A proline in a surface loop of ribonuclease H from Candidatus Marinimicrobia sat where the two chains of an antibody Fv met, touched by both. All the structures and binding effects described here were computed, and it would take experiments to confirm them. Numbering runs sequentially along each chain.

Target: MKTIYTDGSCKGNPGPGGWAVVMIDDSQTLQKYGGFDPDTTNNRMEISAAIAALKLLDRNESATIFTDSEYVKLGITQWLKNWKMKGWKTANKKSVKNQDLWQALDELNHSGIIWKYVAGHSGNDYNELCDQIAKGMIDAQGLGTDLLK

Starting Fv: VH: EVQLQESGPSLVKPSQTLSLTCSVTGDSFFFRAWSWIRKFPGNKLEYMGYINFLGITYYHPSLKSRISITRDTSKNQYYLQLNSVTTEDTATYYCASGVGNVWGAGTTVTVSS VL: DIVLTQSPATLSVTPGDSVSLSCRASQSVLILLHWYQQKSHESPRLLIKYASERLSGIPSRFSGSGSGTDFTLSINSVETEDFGMYFCQQGRGLPFTFGGGTKLEIK

The first design carried light-chain Y50N. The tyrosine had hydrogen-bonded to the backbone of target Ile138 and lain against Ile138, Asp139 and Gln141. Predicted affinity decreased sharply. The variant could not be placed reliably on the target, but asparagine was probably too short to replace either the ring's surface or its hydrogen bond.

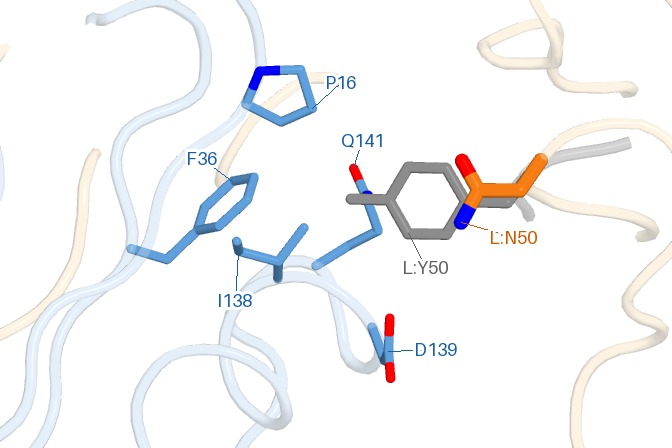
Light-chain Y50N near target Ile138, Asp139 and Gln141, with the old side chain gray, the new one orange and target residues blue. Here and below, any dashes link polar atoms that lie close in one sampled model; the text follows the consensus of the predictions, so the two can differ.

The next design combined light-chain K49L, G91E and F96L. Lys49 had bonded to the backbone of target Asp139 and touched Gln141, Gly91 had grazed target Pro16 and Pro38 (the shared proline), and Phe96 had covered target Pro38 and Asp39. It came out far behind in the prediction, with no trustworthy binding geometry. A lost hydrogen bond, a crowded carboxylate or a missing ring could each have been responsible.

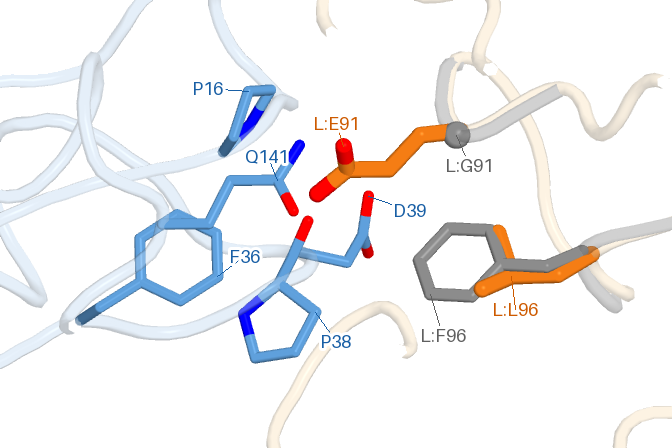
Light-chain G91E and F96L, overlaid on the earlier pose, near target Pro16, Pro38 and Asp39.

Heavy-chain F30Y and I56L were then tried with light-chain F96W. On the target, Phe30 had touched Lys55, Ile56 had touched Leu101, and Phe96 had met Pro38 and Asp39. Predicted affinity was much lower. Tyr30 added a hydrogen bond to Lys55 and Trp96 kept both partners, but Leu56 only brushed the target, and heavy-chain Phe31 lost target Tyr33. Looser packing may have outweighed the new bond, though no single edit could be blamed.

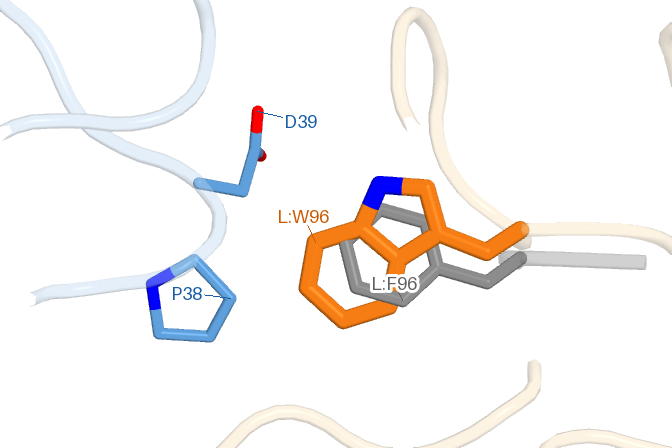
Light-chain F96W beside target Pro38 and Asp39.

Heavy-chain I56V removed one carbon from the side chain resting on target Leu101. This was predicted to be deleterious. Valine lost Leu101 and only skimmed target Arg44 and Asp100, suggesting that isoleucine's extra reach made a useful hydrophobic contact.

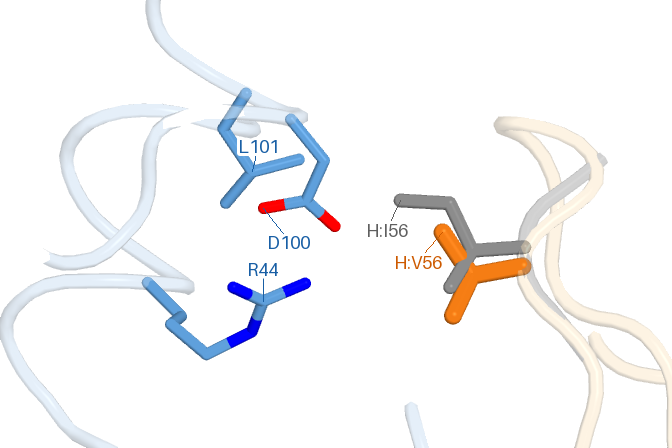
Heavy-chain I56V with target Arg44, Asp100 and Leu101.

Light-chain R92Q replaced an arginine that had hydrogen-bonded to the backbone of target Pro14. The edit was predicted to be neutral, so the starting Fv remained the working design. Gln92 lost the bond and light-chain Lys49 slipped off target Gln141, while heavy-chain Val2 and Ser97 picked up target Leu143. Either the bond was worth little or these shifts offset its loss.

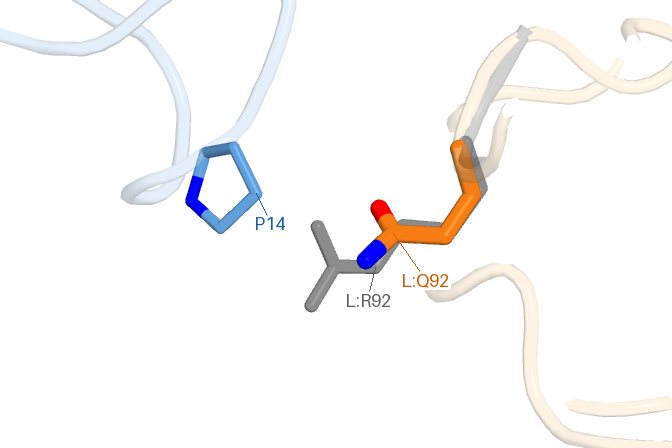
Light-chain R92Q next to target Pro14.

Another design joined heavy-chain F53T and V99F to light-chain R92Q. Phe53 had nestled against target Trp19, Ser48 and Ala52, Val99 had touched target Pro38, and Arg92 had made its backbone bond. Predicted affinity decreased greatly. Thr53 made only a hydrogen bond to Trp19, Gln92 again lost its bond, and Phe99 spread across target Pro16, Phe36, Pro38 and Gln141. Neighboring heavy-chain contacts also rearranged. Since R92Q alone had been neutral, the likelier causes were the lost ring at 53, the added bulk at 99, or both.

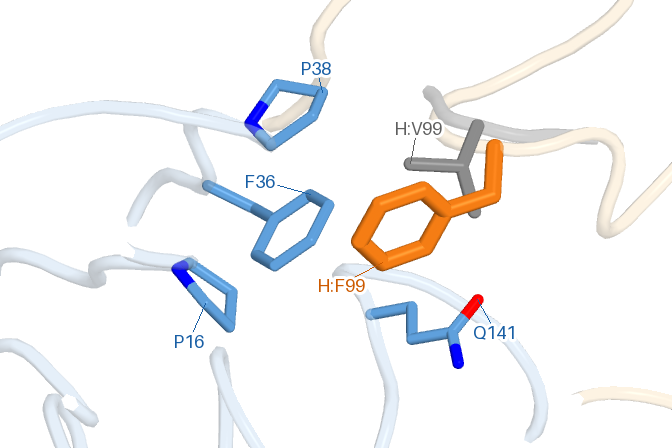
Heavy-chain V99F among target Pro16, Phe36, Pro38 and Gln141.

Heavy-chain N52Y replaced an asparagine that had hydrogen-bonded to target Asp37. Predicted affinity increased, and this became the working design. Tyr52 lay against target Asp37, Met45 and Ser48 and hydrogen-bonded to Trp19 and Ser48. Elsewhere, heavy-chain Phe31 gained target Ala52, and heavy-chain Val2 and Ser97 gained target Leu143. Tyrosine probably suited the spot because its ring spanned the gap from strand to helix while its hydroxyl still found polar partners.

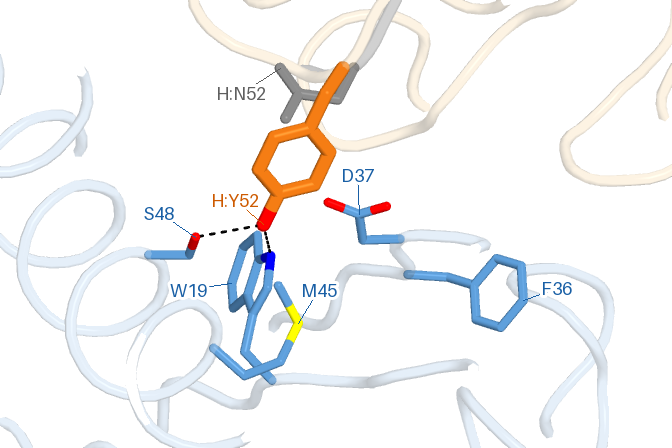
Heavy-chain N52Y with target Trp19, Asp37, Met45 and Ser48.

On that background, heavy-chain F53V exchanged the ring now contacting target Trp19, Ser48, Ile51 and Ala52. The design fell far behind in the prediction and gave no dependable pose. Valine was presumably too small to cover this mostly hydrophobic patch, which would also fit the earlier result with threonine.

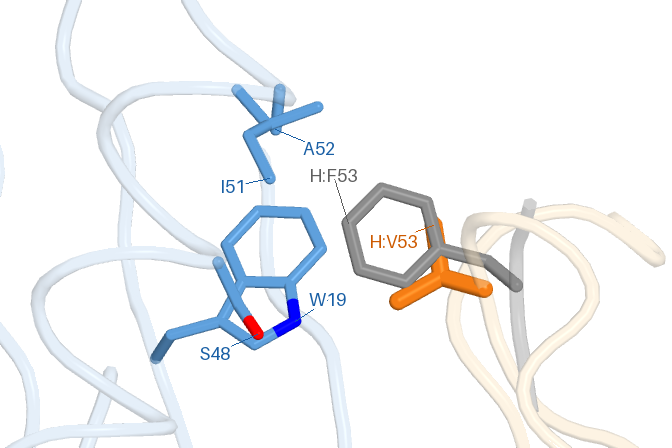
Heavy-chain F53V, overlaid on the earlier pose, with target Trp19, Ser48, Ile51 and Ala52.

Heavy-chain I56Q put an amide where isoleucine had touched target Leu101. It was expected to hurt considerably. Gln56 made only glancing contact with target Asp100 and Leu101, while heavy-chain Phe31 and Ser97 lost target Leu56 and Leu143, respectively. Together with the valine and leucine variants, this suggested that the position needed isoleucine's shape as well as its nonpolar character.

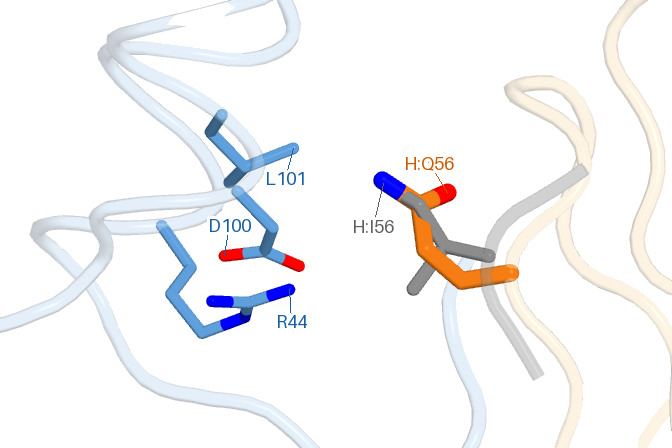
Heavy-chain I56Q near target Arg44, Asp100 and Leu101.

Light-chain L32Y changed a leucine that had leaned on target Pro16. Predicted affinity was far lower, and the modelled complex was too uncertain to read new contacts from. The longer, rigid tyrosine may not have fitted against that target loop.

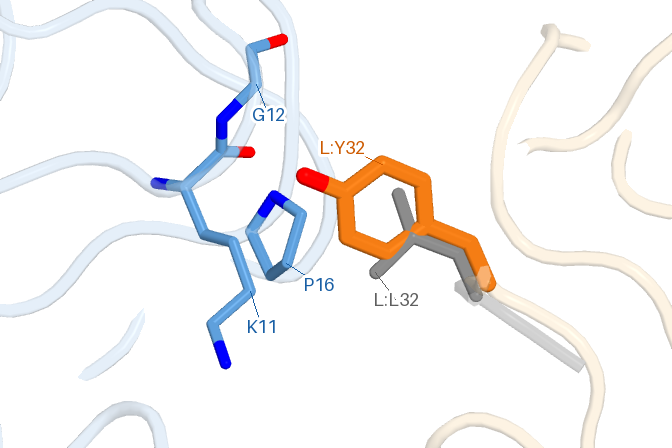
Light-chain L32Y, overlaid on the earlier pose, near target Lys11, Gly12 and Pro16.

Heavy-chain L54I moved the branch point of a side chain that had touched target Ile51 and Lys55. It came out ahead in the prediction and joined N52Y in the working design. Ile54 kept Ile51 and traded Lys55 for target Leu101. Heavy-chain Phe53 took up Lys55, although heavy-chain Ala33 lost target Pro38. The new branching plausibly fitted better between the two nonpolar helix residues.

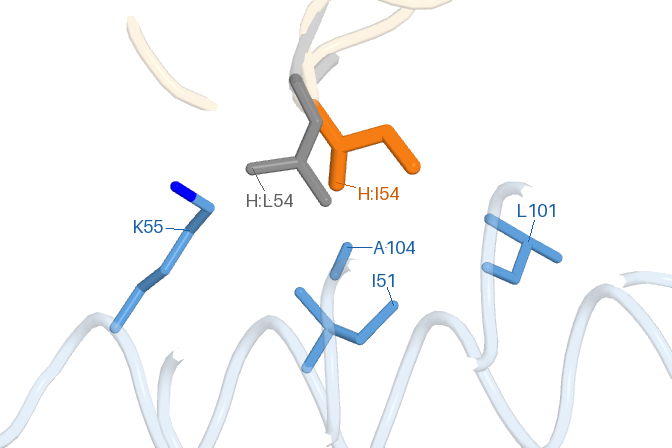
Heavy-chain L54I with target Ile51, Lys55, Leu101 and Ala104.

Heavy-chain G98I added a side chain where glycine had scarcely reached target Pro38. This was predicted to be strongly deleterious. Ile98 contacted target Phe36 and Pro38, and heavy-chain Val99 gained target Phe36 and Gln141, but heavy-chain Asn101 lost its hydrogen bond to Gln141. The extra contact may have come at the cost of a loop shape that glycine allowed.

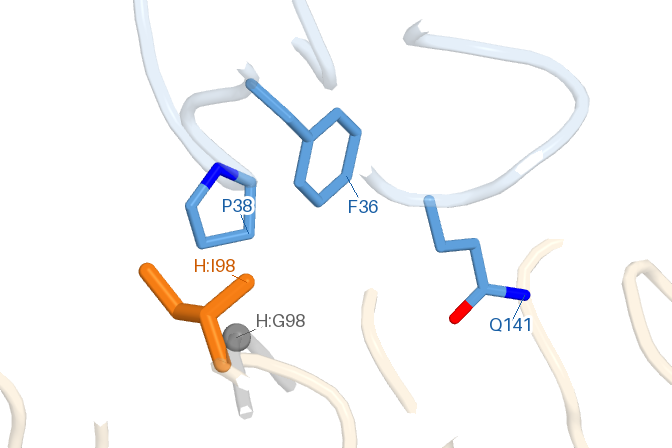
Heavy-chain G98I beside target Phe36, Pro38 and Gln141.

Heavy-chain S97N and V99A came next, together with light-chain G91A. Ser97 had touched target Leu143, Val99 had rested on target Pro38, and Gly91 had just grazed that proline. Predicted affinity was higher, and all three edits entered the working design. Asn97 kept Leu143, while both alanines made only light contact. Heavy-chain Arg32 gained target Met137, heavy-chain Asn101 moved its hydrogen bond to the backbone of target Gln141, and light-chain Tyr50 lost target Asp139. These contacts did not clearly explain the gain, and no edit could be credited individually.

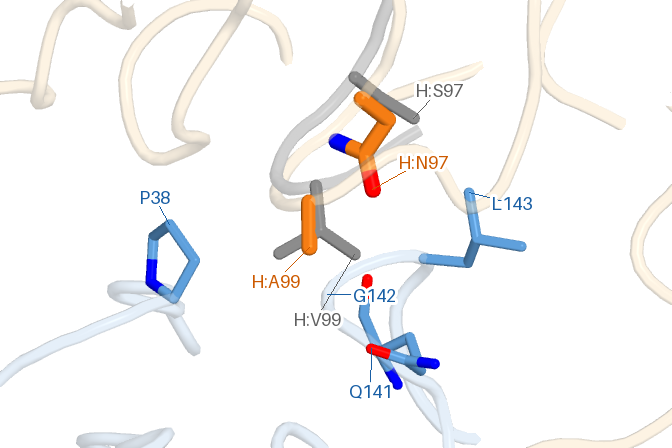
Heavy-chain S97N and V99A near target Pro38, Gln141, Gly142 and Leu143.

Heavy-chain Y52A trimmed the tyrosine, which at this stage lay against target Asp37 and Ser48 and hydrogen-bonded to the serine. Predicted affinity decreased steeply, so the tyrosine stayed. Ala52 hardly reached Asp37, and heavy-chain Phe53 lost target Lys55. Like the original asparagine, alanine was apparently too short to bridge to the helix.

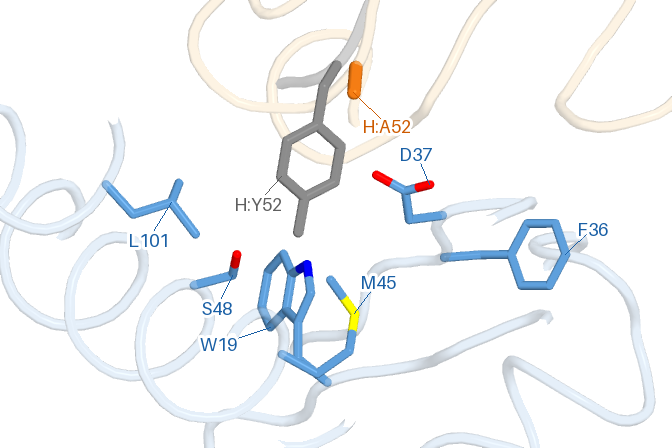
Heavy-chain Y52A with target Trp19, Asp37, Met45 and Ser48.

The best design overall carried heavy-chain N52Y, L54I, S97N and V99A with light-chain G91A. Its interface was modelled with confidence, and its predicted affinity was far higher than that of the starting Fv.

Final Fv: VH: EVQLQESGPSLVKPSQTLSLTCSVTGDSFFFRAWSWIRKFPGNKLEYMGYIYFIGITYYHPSLKSRISITRDTSKNQYYLQLNSVTTEDTATYYCANGAGNVWGAGTTVTVSS VL: DIVLTQSPATLSVTPGDSVSLSCRASQSVLILLHWYQQKSHESPRLLIKYASERLSGIPSRFSGSGSGTDFTLSINSVETEDFGMYFCQQARGLPFTFGGGTKLEIK

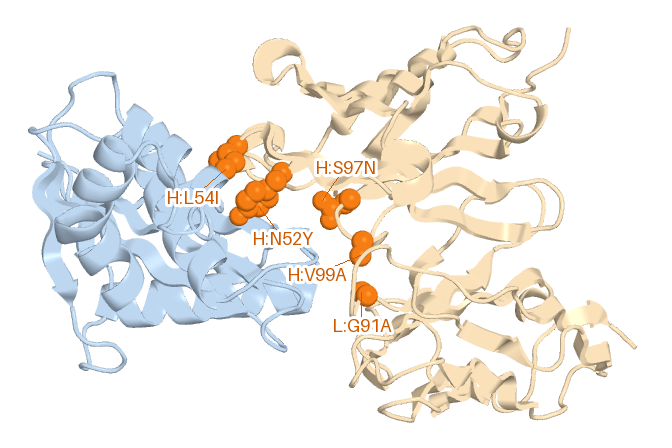
The final complex, with the target pale blue, the binder pale orange and side chains that differ from the start as orange spheres.

Against this target, the predictions favored an aromatic and branched heavy-chain cluster: Tyr52 reaching target Ser48, Phe53 and Phe31 covering target Trp19 and Ala52, and isoleucines at 54 and 56 meeting target Ile51 and Leu101. Around target Pro38, they favored keeping the rings of heavy-chain Tyr50 and light-chain Phe96, with small residues at heavy-chain 98 and 99 and light-chain 91, although of these only position 98 was tested alone. The light chain did best with a leucine at 32 against target Pro16 and a tyrosine at 50 bonding to the backbone of target Ile138, while heavy-chain Asn101 supplied nearby backbone hydrogen bonds.

The changes predicted to hurt were shrinking the aromatics at heavy-chain 52 and 53 or light-chain 50, making heavy-chain 56 shorter or polar, and adding bulk at heavy-chain 98 or light-chain 32.